Minibinder design against a Desulfovibrionaceae tautomerase family protein

Target sequence: MPQVRINMIKGRSRAEKLAVSGVVRQAMASALGVPESGTNHRFVEFQREDWILPEGASERFVLIEATLFAGRSSQAKGDFYAAVTAGLTALGVPESDVLIVLIEGPRENWGLRGGQRADLIDMGYRVGV

Starting binder sequence: HLSDEEKEEAKKELRKARKEFSKAMGKLRKLARKAGDRRGYIVASAADFGFSALVDILIEALS

Co-folded model of the target and the binder:
């Protein structure tokens, strides 16, 4: 069950933010096998002066940080990065304004569904894509 | 200051663009499937979604 922080500069409308979340949700499902029922996205918005952006980035910069179970192949991760970038580019975010970071850990690092260790319960999908 | 007629014309063009882009992405998905190109299939699907969402945002802004 990935947790996603979507970091951006303030100024996007609610509709624009939901569209960014939708691109990530679709890419998670198709590239990483994450059911849409497992979506957990939150936005972190910054004043422009509070974020020193990488060289080449603009005010449209989007940093996507996703924390997820380890076990996906490098190829599946690459498919995810490509899909998110393509979806955001088609939404109007320049390719140079997209950065994606995956943070992986073993299932026992998640406590969920009433304080249970995730490695001790059936999550309803496989990680090994 | 767009007139109501100009707004409706712009929305019509945006809907046409969405339809044409989705057709193109659909063709790319078929080609990717035939070639066994999983990444191509996934990328085309994401682009289709993103552009459709952009069009919806623009149409709402004209309403």
């Amino acid at each position: 069950m990935p947790q996603v922080r979507i970091n951006m500069i303030k100024g996007r409308s609610r509709a624009e933010k939901l569209a960014v979340s939708g691109v990530v949700r679709q890419a998670m499902a198709s590239a990483l096998g994450v059911p849409e029922s497992g979506t957990n996205h939150r936005f972190v918005e910054f004043q422009r002066e509070d974020w020193i952006l990488p060289e080449g980035a603009s005010e449209r910069f989007v940093l996507i940080e996703a924390t997820l179970f380890a076990g996906r192949s490098s190829q599946a991760k690459g498919d995810f990065y490509a899909a998110v970038t393509a979806g955001l580019t088609a939404l109007g975010v320049p390719e140079s304004d997209v950065l994606i970071v995956l943070i992986e850990g073993p299932r026992e690092n998640w406590g969920l569904r009433g304080g249970q260790r995730a490695d001790l319960i059936d999550m309803g999908y496989r990680v090994g894509v | 200051h767009l007139s109501d007629e100009e707004k409706e014309e712009a929305k019509k063009e945006l809907r046409k663009a969405r339809k044409e882009f989705s057709k193109a992405m659909g063709k790319l998905r078929k080609l990717a499937r035939k070639a066994g190109d999983r990444r191509g299939y996934i990328v085309a699907s994401a682009a289709d979604f993103g552009f459709s969402a952009l069009v919806d945002i623009l149409i709402e802004a004209l309403s």

All structures and changes in binding described here are computed predictions, and none has been confirmed by measurement.

Candidate 1. R39Y replaces Arg39 in the binder's second helix, which rests on target Gly78 and Ala82 and forms a salt bridge with Asp79. Predicted binding after the replacement is sharply reduced, and the starting sequence remains the working design. The variant cannot be placed reliably on the target, probably because tyrosine has no positive charge to pair with Asp79.

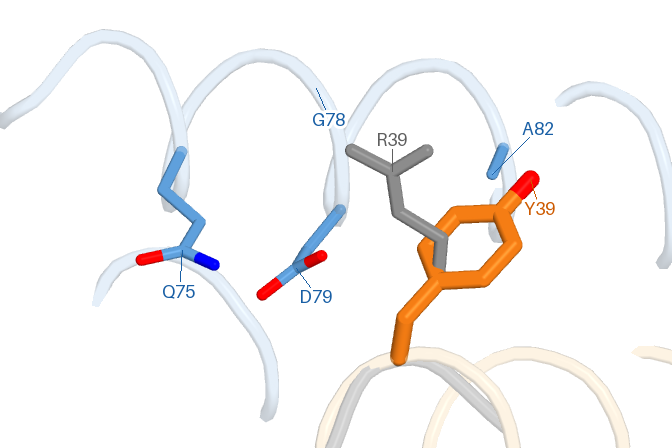
R39Y overlaid on the earlier pose near target Gly78, Asp79 and Ala82, with the old side chain gray, the new one orange and target residues blue. Dashes in these pictures mark polar contacts in a single prediction; the text counts only contacts that most of the models share.

Candidate 2. A53Q lengthens binder Ala53, which only grazes target Ala19 and Leu91. Modelled binding falls far below that of the working design, and the replacement is dropped. No dependable binding position emerges. A long polar side chain may fit poorly between these nonpolar neighbors.

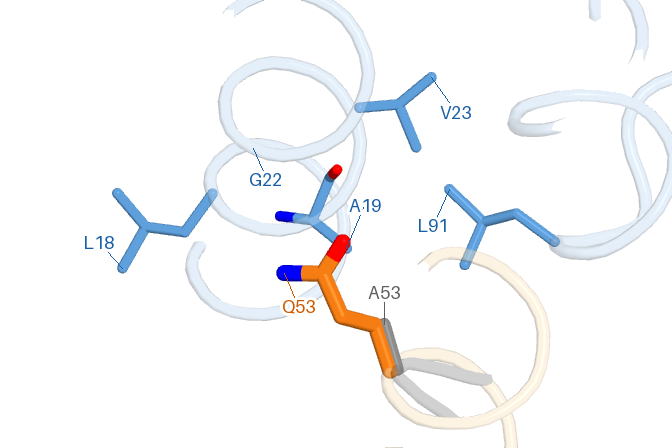
A53Q overlaid on the earlier pose near target Ala19, Val23 and Leu91.

Candidate 3. R39Y, F49M and G50A are made together. Binder Arg39 pairs with target Asp79, Phe49 lies against Gly22, Val23 and Gln26, and Gly50 skims Val23, Gly87, Ala90 and Leu91. With these in place, the binder is predicted to badly underperform the working design, so none is kept. Its placement is uncertain. R39Y alone has the same effect, which leaves the other two unjudged.

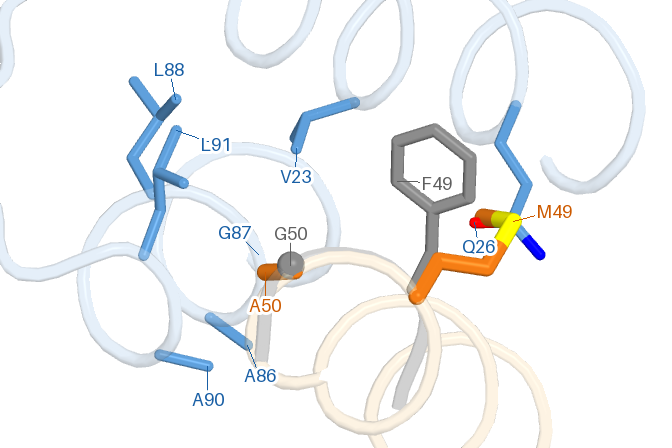
F49M and G50A overlaid on the earlier pose near target Val23, Gln26, Gly87 and Leu91.

Candidate 4. R39F, A46K and G50S alter the binder's Asp79 partner and two small residues: Ala46, which sits on target Ala83, and Gly50, close to Gly87. The computed outcome against the working design is a large loss, and all three are discarded. The model finds no convincing complex. Losing the salt bridge could be enough, though larger side chains at 46 and 50 may also crowd the target's helix.

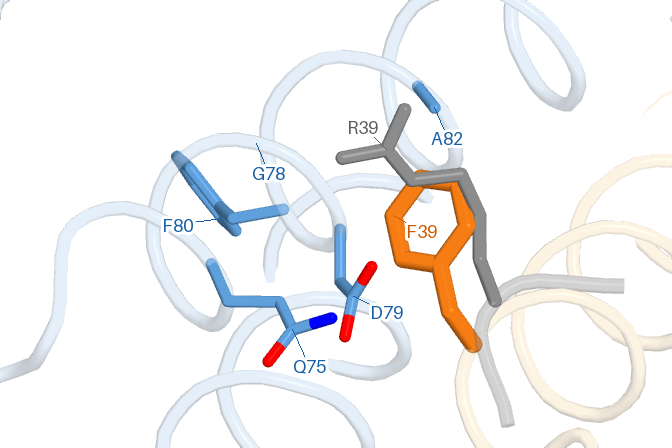
R39F overlaid on the earlier pose near target Gly78, Asp79 and Ala82.

Candidate 5. I57N replaces binder Ile57, which leans on target Ala15 and Glu16 at one end of the site. Predicted binding is improved, and this becomes the working design. Asn57 stays against Ala15 and adds a hydrogen bond to its backbone. A neutral amide likely suits this spot because it can engage a polar group that isoleucine can only cover.

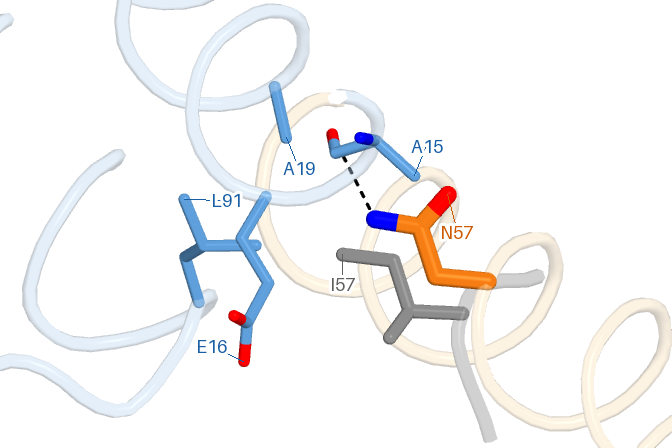
I57N with target Ala15, Glu16 and Ala19.

Candidate 6. F49W, F51M and A53M change binder Phe49, seated on target Gly22, Val23 and Gln26, along with Phe51, which brushes Ala90, and Ala53, near Ala19 and Leu91. Expected binding drops steeply against the working design, which stays as it is. The binding position is unresolved. Added bulk at 49 or 53 may hold the helices apart, but the effects cannot be separated.

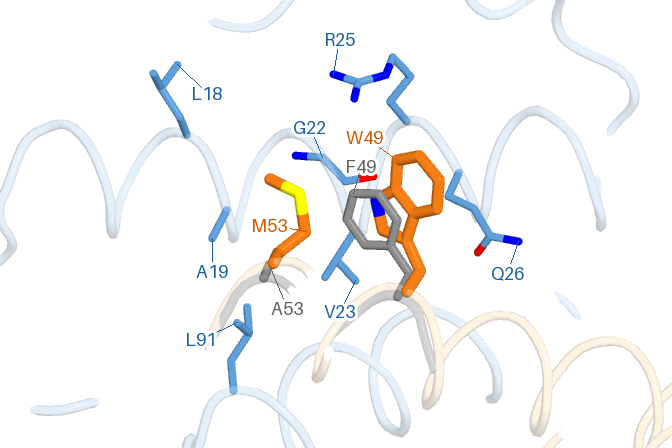
F49W and A53M with target Ala19, Gly22, Val23, Gln26 and Leu91.

Candidate 7. F49P exchanges the binder ring that covers target Gly22, Val23 and Gln26 for proline. The binder is predicted to fall far short of the working design, and Phe49 stays. No trustworthy complex is obtained. Proline offers much less packing surface and lacks the backbone hydrogen that a helix needs, so both the contact and the helix probably suffer.

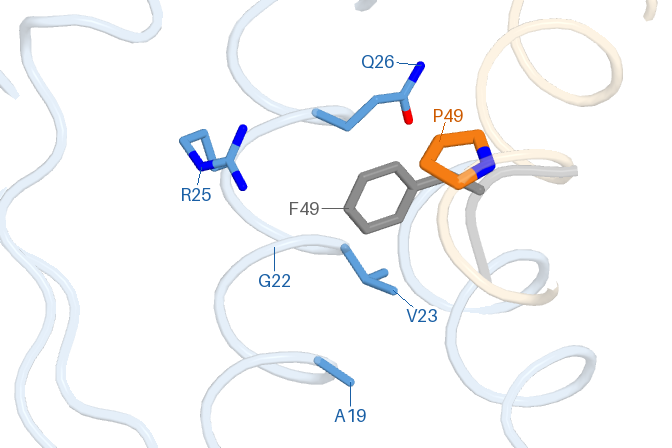
F49P overlaid on the earlier pose near target Gly22, Val23 and Gln26.

Candidate 8. A47L, L54A and N57E come together. Binder Ala47 lightly touches target Ala86, Gly87 and Ala90, Leu54 rests on Leu91, and Asn57 bonds to the Ala15 backbone. The modelled result is a large loss against the working design, and the set is dropped. Leu47 packs against Ala86, and Ala54 still meets Leu91. Glu57 touches Ala15 and Glu16 and bonds to the Glu16 backbone, but brings its negative charge close to that glutamate's. Farther away, binder Arg38 loses its hydrogen bond to the target's Ser30 backbone. Charge repulsion is a plausible contributor, though no replacement is isolated.

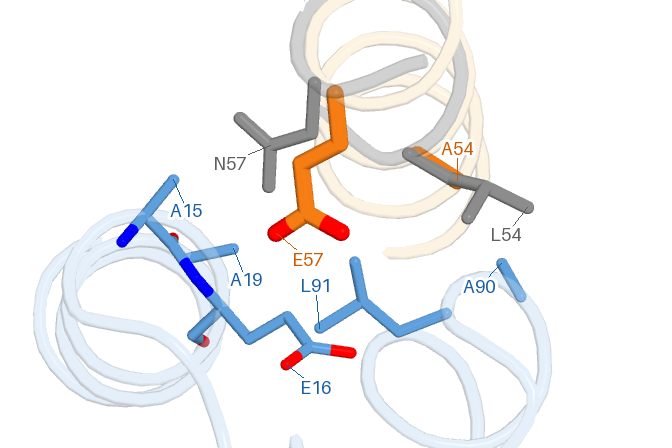
N57E and L54A with target Ala15, Glu16 and Leu91.

Candidate 9. R39T puts a short, branched residue in place of the binder arginine that reaches target Gly78, Asp79 and Ala82. Predicted binding is greatly reduced relative to the working design, so Arg39 stays. The binder has no well-defined position. Since a small side chain fares like the aromatic ones, the missing charge is a likelier cause than bulk.

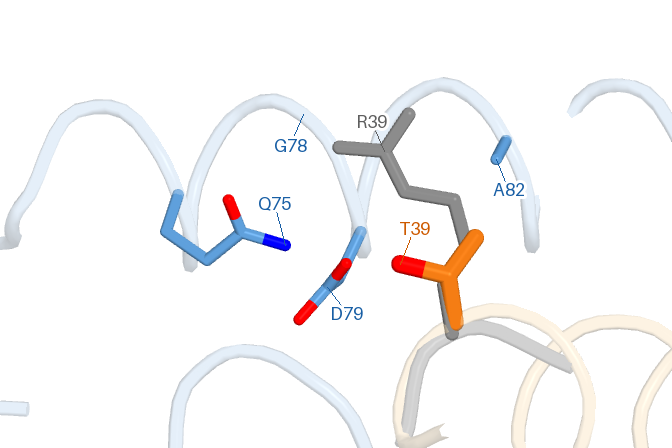
R39T overlaid on the earlier pose near target Gly78, Asp79 and Ala82.

Candidate 10. I42Y enlarges binder Ile42, which fits against target Ser30, Ala31 and Asp79, where two helices run side by side. Computed binding is far below the working design's, and the replacement is set aside. The complex is not reliably modelled. A rigid ring may be the wrong shape for this space.

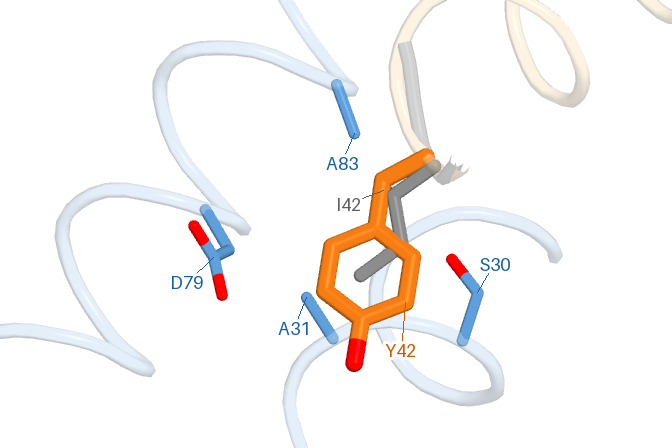
I42Y overlaid on the earlier pose near target Ser30, Ala31 and Asp79.

Candidate 11. R39Q substitutes a neutral polar side chain for binder Arg39, the salt bridge partner of target Asp79. With it in place, the binder is expected to trail the working design by a wide margin, and it is not kept. The placement is again doubtful. Glutamine can donate hydrogen bonds, which suggests that polarity cannot stand in for arginine's charge and reach.

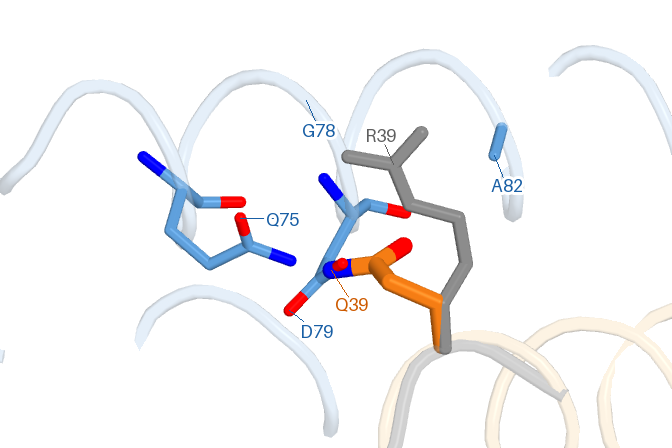
R39Q overlaid on the earlier pose near target Gly78, Asp79 and Ala82.

Candidate 12. I42M swaps the branched binder residue beside target Ser30, Ala31 and Asp79 for an unbranched one. The predicted outcome is a heavy loss, leaving the working design unchanged. No credible arrangement is found. Methionine is also hydrophobic, so this space seems to need a compact shape as well.

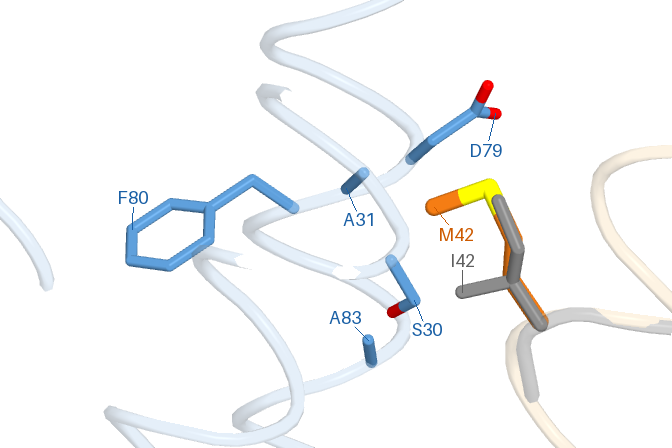
I42M overlaid on the earlier pose near target Ser30, Ala31 and Asp79.

Candidate 13. I42L, V43A and L54V alter three binder packing residues: Ile42 by target Ser30, Ala31 and Asp79, Val43 on Ala82, and Leu54 on Leu91. Modelled binding is much reduced against the working design, and the combination is dropped. The binder's position is uncertain. Shortening residues 43 and 54 may thin the packing, but no single cause can be assigned.

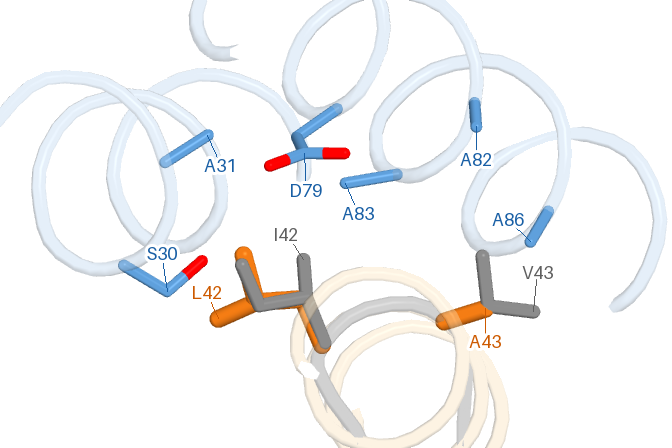
I42L and V43A overlaid on the earlier pose near target Ser30, Ala31, Asp79 and Ala82.

Candidate 14. L54R puts a charged residue in place of binder Leu54, which lies on target Leu91. Predicted binding rises above the working design's, and L54R is carried forward with I57N. Arg54 still packs against Leu91, so the contacts do not explain the gain. Its long carbon stem may preserve the packing while its charged tip reaches water.

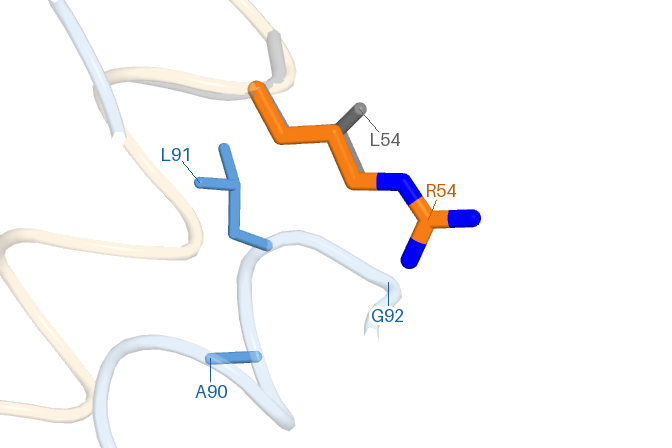
L54R with target Ala90, Leu91 and Gly92.

Candidate 15. I42L, S45E and A47R are combined. In the working design, binder Ile42 touches target Ser30 and Asp79, Ser45 just reaches Gln26, and Ala47 skims Ala86, Gly87 and Ala90. The binder is predicted to outbind the working design, and all three are kept. Leu42 contacts Ser30, Ala31 and Asp79, Glu45 lies on Gln26 and hydrogen-bonds to it and Ser30, and Arg47 settles on Ala86. The longer side chains plausibly turn marginal contacts into useful ones, though the credit belongs to the set. Leucine is evidently tolerated at 42, which points toward V43A or L54V as the trouble in candidate 13.

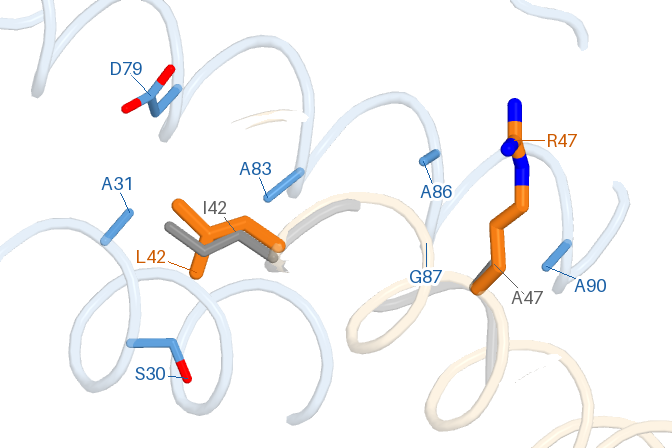
I42L and A47R with target Ser30, Ala31, Asp79 and Ala86.

Candidate 16. R47H replaces the binder arginine lying on target Ala86. The computed outcome against the working design is a loss, and Arg47 stays. His47 keeps the Ala86 contact and even adds a hydrogen bond to its backbone, so the contacts do not account for the decline. Arginine's greater tendency to form helix may matter.

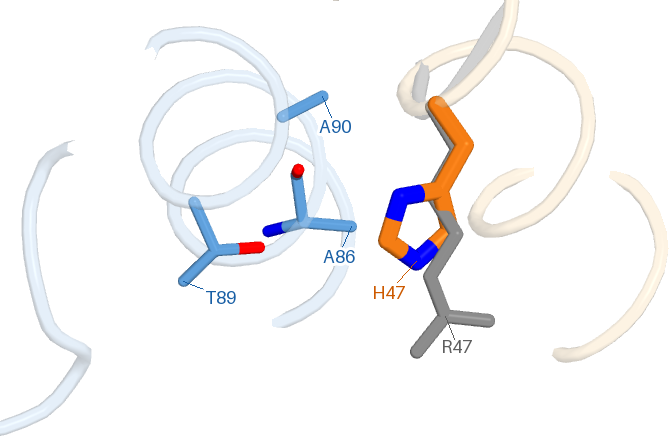
R47H with target Ala86, Thr89 and Ala90.

The best design overall is candidate 15, which carries I42L, S45E, A47R, L54R and I57N. It is predicted to bind far better than the starting design, with a confidently modelled interface in which binder Arg54 also hydrogen-bonds to the target's Ala90 backbone.

Final binder sequence: HLSDEEKEEAKKELRKARKEFSKAMGKLRKLARKAGDRRGYLVAEARDFGFSARVDNLIEALS

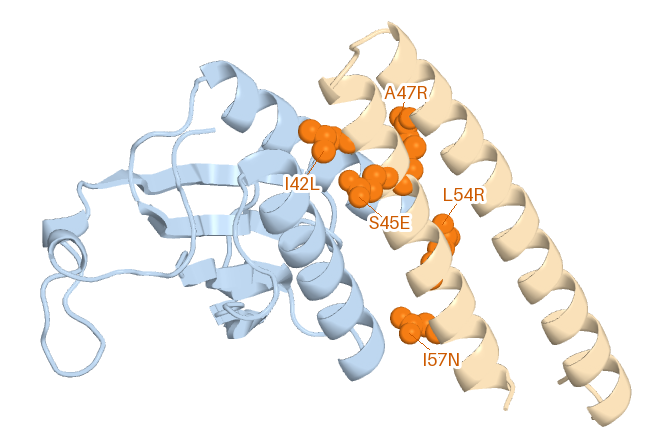
The final complex, with the target pale blue, the binder pale orange and the side chains that differ from the start as orange spheres.

The predictions favor a binder helix laid across the target's alanine- and glycine-rich helices and anchored at Asp79. On the binder, Arg38 and Arg39 both pair with that aspartate, and Arg38 also bonds to the backbone of target Ser30 and Ala31. Packing comes from a branched leucine or isoleucine at 42, Val43, Ala46 and the Phe49 ring, with small residues retained at 50 and 53. Around this core, the models favor Asn57 at target Ala15, Arg54 over Leu91, and, as a set with Leu42, Glu45 by Gln26 and Ser30 and Arg47 on Ala86. They disfavor neutral residues at 39, tyrosine or methionine at 42, histidine at 47, proline at 49, glutamine at 53 and, less certainly, a negative charge at 57 beside target Glu16.